The target is a NIPSNAP family protein from Bryobacterales.

Target sequence: MLKKLLLASLLMTTMTFAADTRIYELRTYRTLDGRLDALMTRFRDHTLRLFEKHGMENLGYWVPEDQPNTLIYLLGHKSKEAGMKSWADFQKDTDWVKARTASEVSGKIVEKVDRVWLSPTDFSKMK

Starting nanobody sequence: QVQLVETGGGLVQPGGSLRLSCAASGFISDEYILGWARQVPGKGLEWVSYIFPDGVTVYQDSVKGRFTISRDNAKSTVYLQMNSLKPEDTAVYYCATYKDLFGAELEPLSWGQGTQVTVSS

All structures and effects on binding described here are computed predictions, not laboratory measurements.

The first round makes E105V in the binder's CDR3, and the variant is predicted to bind far worse. The glutamate lies against target R100 and V110, despite the nearby negative charge of target E104. With valine, no reliable binding pose emerges, which suggests that an acidic group is useful here. The starting design remains the baseline.

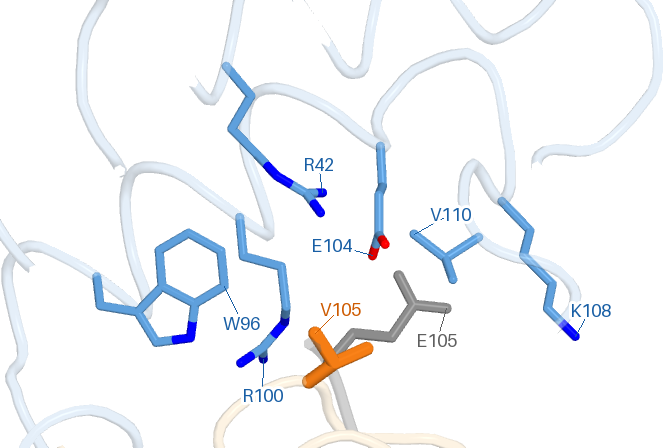
E105V laid onto the earlier pose near target R42, R100, E104 and V110, with the old side chain gray, the new one orange and target residues blue. The close-ups each come from a single predicted structure, whose polar contacts are dashed; the text goes by what most predictions agree on, which may be fewer bonds.

The next change is D100S, also in CDR3. All told, this variant is expected to bind more strongly. Serine keeps aspartate's hydrogen bond to target Q91 but no longer packs against it. Elsewhere, binder A104 gains a backbone hydrogen bond to target W96, while binder V58 leaves target T94. A smaller, neutral residue may let the loop settle better. D100S enters the baseline.

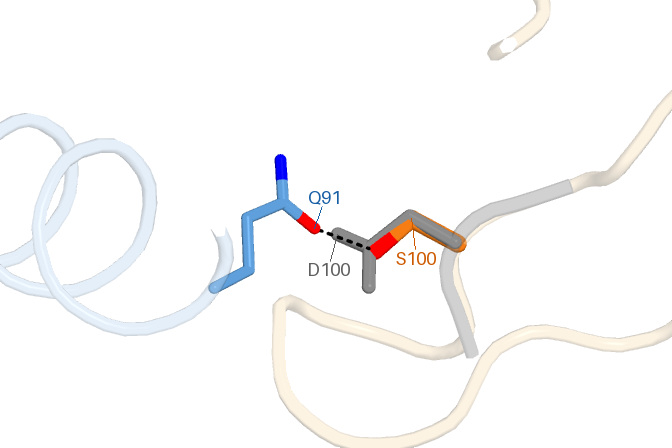
D100S beside target Q91.

Round three pairs D54Y in CDR2 with F102Q in CDR3, and predicted affinity falls sharply. D54 forms a salt bridge with target K92, while F102 covers target V113, D114 and R115 and makes a backbone hydrogen bond to R27. The variant cannot be placed with confidence. Losing either the charge or the ring could be responsible, and neither change is kept.

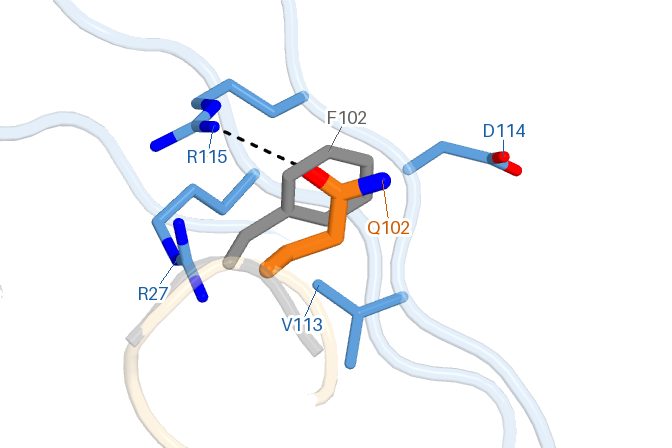
F102Q with target R27, V113, D114 and R115.

Once I33S is introduced in CDR1, the nanobody becomes a much weaker binder in the model. Isoleucine only grazes target Q91, yet serine leaves no dependable pose. So slight a contact does not explain the loss; I33 may instead support the binder's own loops. It is retained.

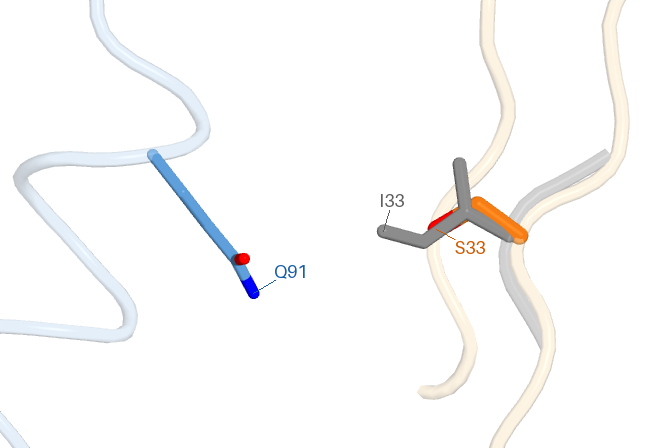
I33S laid onto the earlier pose, beside target Q91.

The L109T variant, altered in CDR3, is predicted to bind about as well as the baseline. Neither side chain touches the target consistently, and renewed contact between binder V58 and target T94 brings no evident benefit. The change is not adopted.

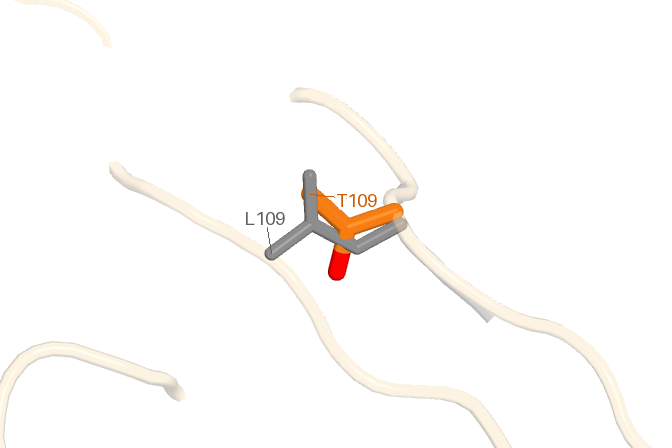
L109T, with no target residue near enough to draw.

Round six makes E105D, and on balance the modelled binding is stronger. In the current baseline, E105 forms a salt bridge with target R42 and touches V110. Aspartate preserves both and adds packing against target R100, although target E104 remains close. Together with the valine result, this suggests a site that suits a negative charge on a short side chain. E105D is carried forward.

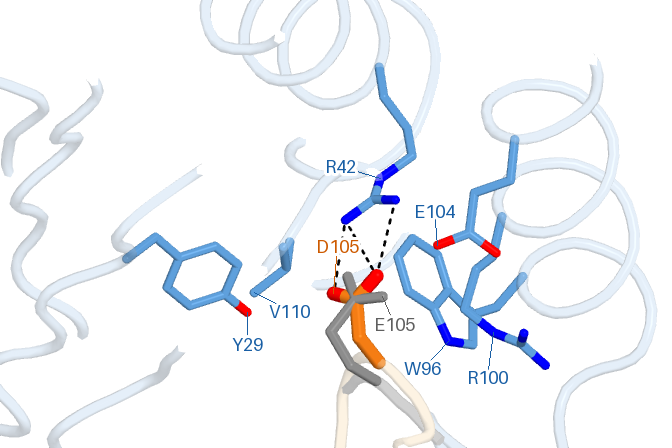
E105D among target R42, R100, E104 and V110.

Predicted affinity goes up with A104G in CDR3. Glycine gives up alanine's contact with target W87 and keeps the backbone hydrogen bond to W96. The contacts alone do not explain the gain, but glycine may ease crowding or permit a more favorable turn. A104G joins the baseline.

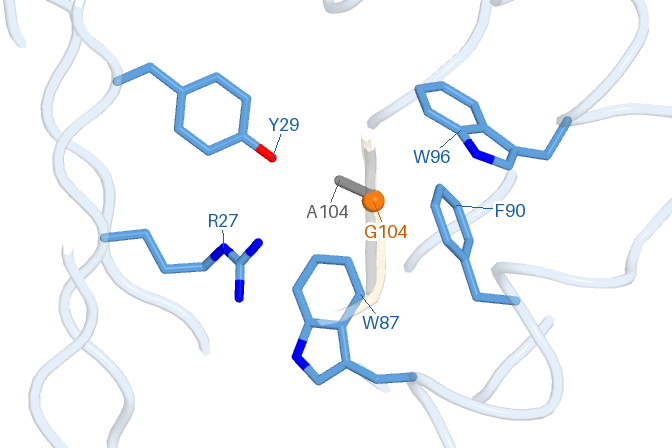
A104G near target Y29, W87, F90 and W96.

With F102G in place, the nanobody is expected to be a weaker binder. The backbone hydrogen bond to target R27 survives, but the ring's packing against V113 and R115 disappears, and binder L101 also loses target V113. A new backbone hydrogen bond between binder G104 and target R100 apparently cannot make up for the uncovered strand surface. The baseline stands.

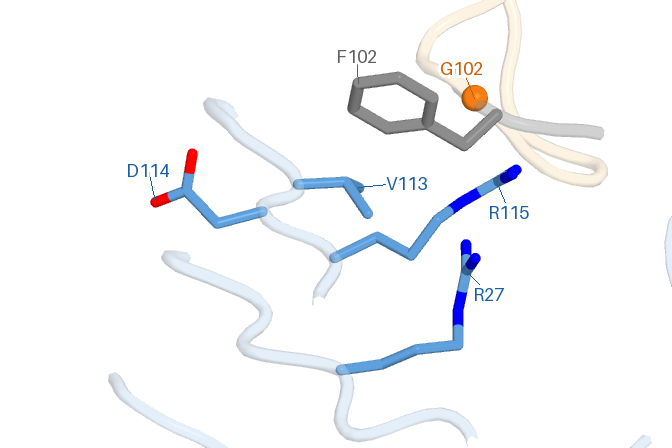
F102G beside target R27, V113 and R115.

Round nine combines V58I in CDR2 with F102Y, and the variant is predicted to bind better. The longer isoleucine keeps valine's contact with target K92 and also reaches T94. Tyrosine reproduces phenylalanine's contacts with target R27, V113 and R115. Meanwhile, binder Y50 loses its packing against target V97, and binder D61 its salt bridge with target K98. Both changes are kept, though neither can be credited alone.

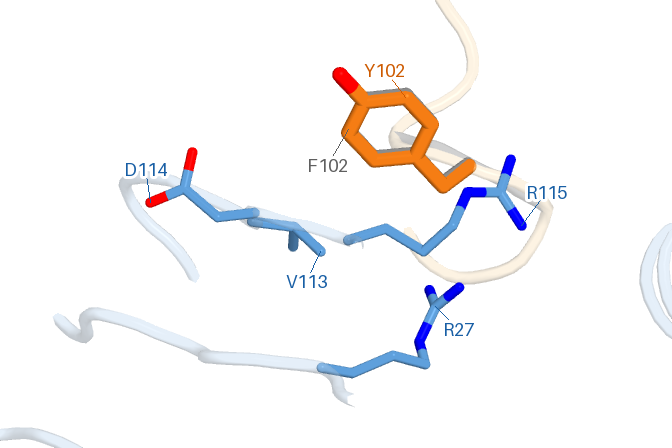
F102Y beside target R27, V113 and R115.

Y102I follows, and overall the computed binding is weaker. Isoleucine still touches target V113 and R115 and keeps the backbone bond to R27. Binder L101, however, loses its own backbone bond to R27, while binder G103 and G104 gain such bonds to target Q91 and R100, respectively. A broad ring may position the loop better than a branched side chain does. Tyrosine stays.

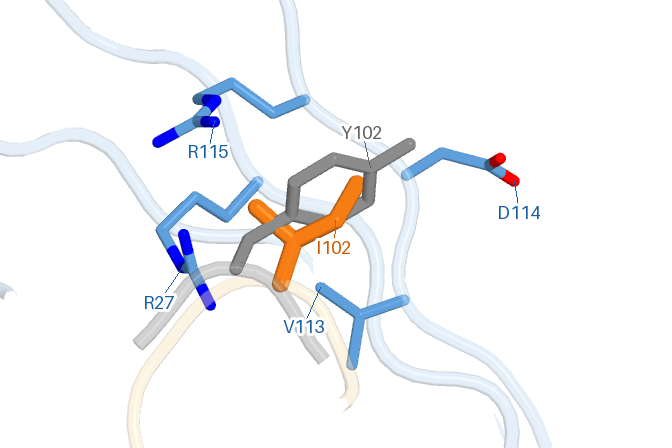
Y102I with target R27, V113 and R115.

Predicted affinity drops steeply with G103S in CDR3. Glycine only skims target W87, F90 and Q91. Serine meets target Y29 and the pose shifts: binder L101 and Y102 both leave target V113, and L101 loses its backbone bond to target R27. The loop seems to accommodate a side chain poorly here, and the change is discarded.

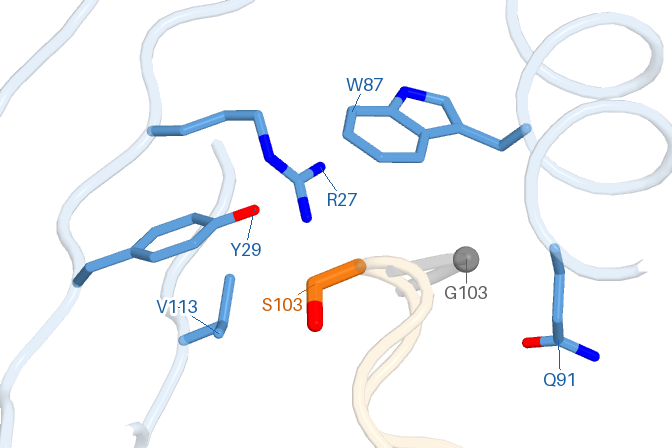
G103S among target R27, Y29, W87, Q91 and V113.

Once Y50K in CDR2 and G104S are introduced together, the nanobody becomes a far weaker binder in the prediction. Y50 lightly brushes target V97 and R100, whereas lysine brings a like charge close to that arginine. S104 keeps the backbone bond to target W96, adds hydrogen bonds to R27 and Y29, and touches W87. Binder D105 moves away from target E104 and V110, and binder L106 from target R100. Repulsion, loop distortion or both may be responsible, and neither change is kept.

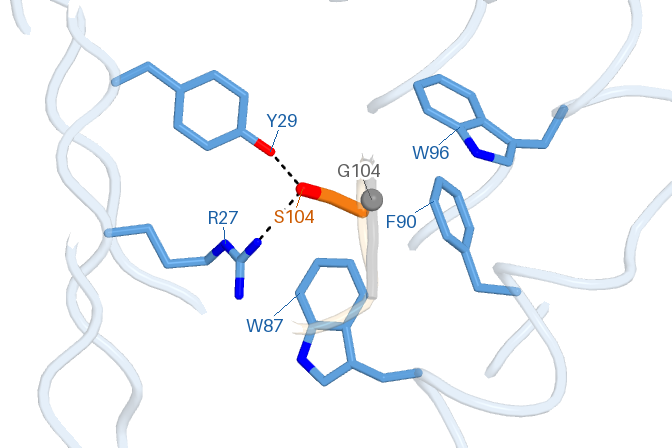
G104S with target R27, Y29, W87 and W96.

The G103A variant is predicted to bind worse than the baseline. Its methyl group presses against target W87 and Q91, which glycine scarcely reaches, yet the added contact does not help. As with serine, the loop may need glycine's small size or backbone freedom. G103 remains.

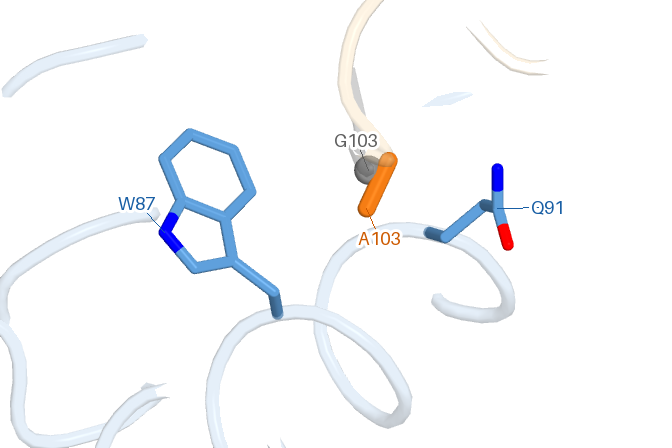
G103A beside target W87 and Q91.

The next round makes Y50E, and all told the variant is expected to bind more weakly. Glutamate replaces tyrosine's glancing contacts with a salt bridge to target R100, so the contacts do not account for the loss. The ring may support neighboring binder residues, or a charge here may be costly to strip of water. Y50 is retained.

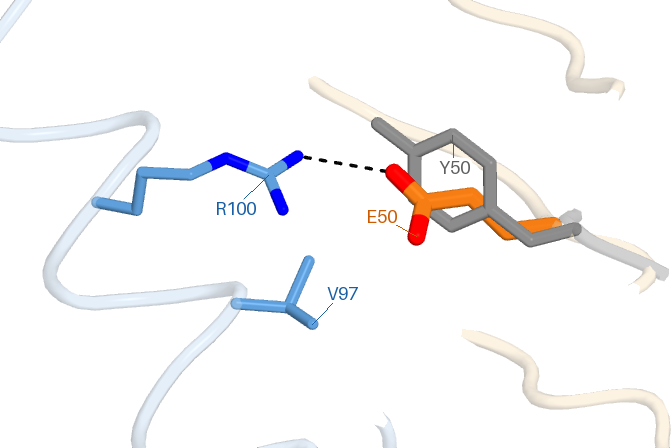
Y50E near target V97 and R100.

Predicted affinity goes down when I58L is paired with Y102H. Leucine holds target K92 but loses T94. Histidine keeps tyrosine's contacts and adds a hydrogen bond to target R115. Binder D61 regains its salt bridge with target K98, while binder L101 loses its backbone bond to target R27. The effects of the two changes cannot be separated, and both are dropped.

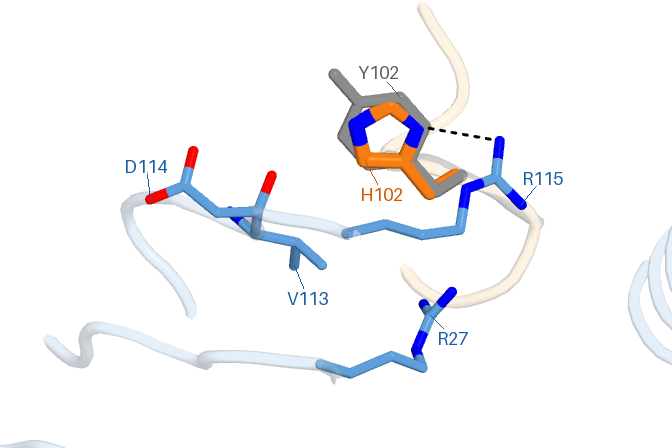
Y102H with target R27, V113 and R115.

Once G104R is introduced, the nanobody is modelled as a weaker binder. The backbone bond to target W96 disappears, and arginine merely brushes target R27, V113, D114 and R115. The pose shifts, bringing binder framework residue L45 against target T101 and V105, and binder W47 against target K98. Binder I58 leaves target K92, and binder S100 and L101 lose their hydrogen bonds to target Q91 and R27. Arginine is probably too bulky for the original arrangement, and glycine stays.

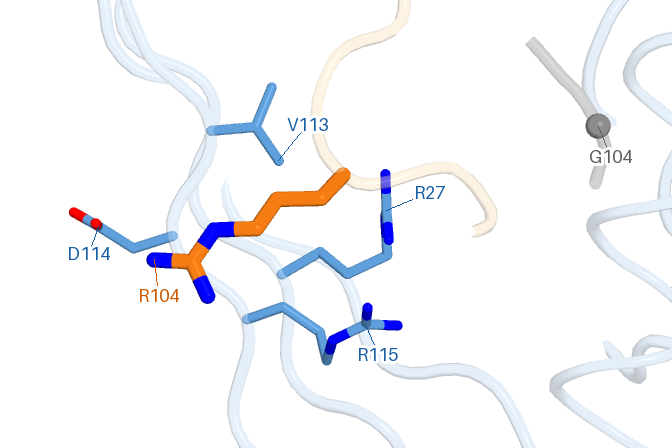
G104R near target R27, V113, D114 and R115, with the old binder laid onto the new pose.

The best design is the baseline from round nine, carrying V58I, D100S, F102Y, A104G and E105D. It is predicted to bind far better than the start, with a confidently modelled interface.

Final sequence: QVQLVETGGGLVQPGGSLRLSCAASGFISDEYILGWARQVPGKGLEWVSYIFPDGVTIYQDSVKGRFTISRDNAKSTVYLQMNSLKPEDTAVYYCATYKSLYGGDLEPLSWGQGTQVTVSS

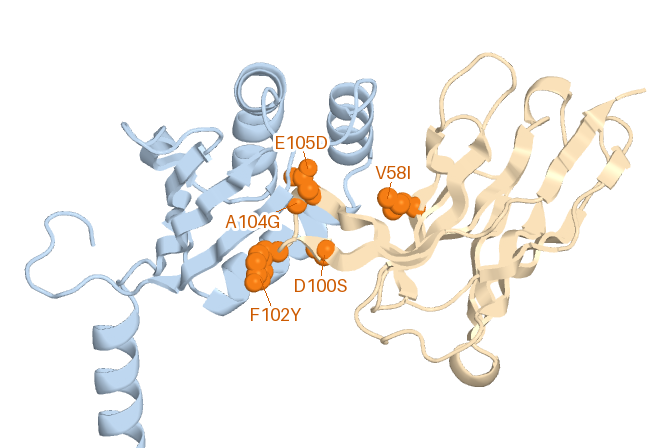
The final complex, with the target pale blue, the binder pale orange and side chains that differ from the start as orange spheres.

Against this target, the predictions favor a CDR3 that spans the strands and helices. It has a small polar residue at 100 for target Q91, glycines at 103 and 104, and a short acid at 105 for target R42. Leucine at 101 and a large aromatic residue at 102 cover target V113 and make backbone bonds to R27, with the ring also reaching R115.

Along the helices, binder W47 rests on target V97 and T101, and binder L106 on target R100. Binder F52, V56 and acidic D54 gather around target K92, as does I58, which extends to target T94. None of these positions is tested in isolation.

The predictions argue against side chains at binder positions 103 and 104, removal of the acid at 105 or the ring at 102, a charge at 50, and serine in place of I33. They favor preserving the fit of CDR3 over simply adding contacts.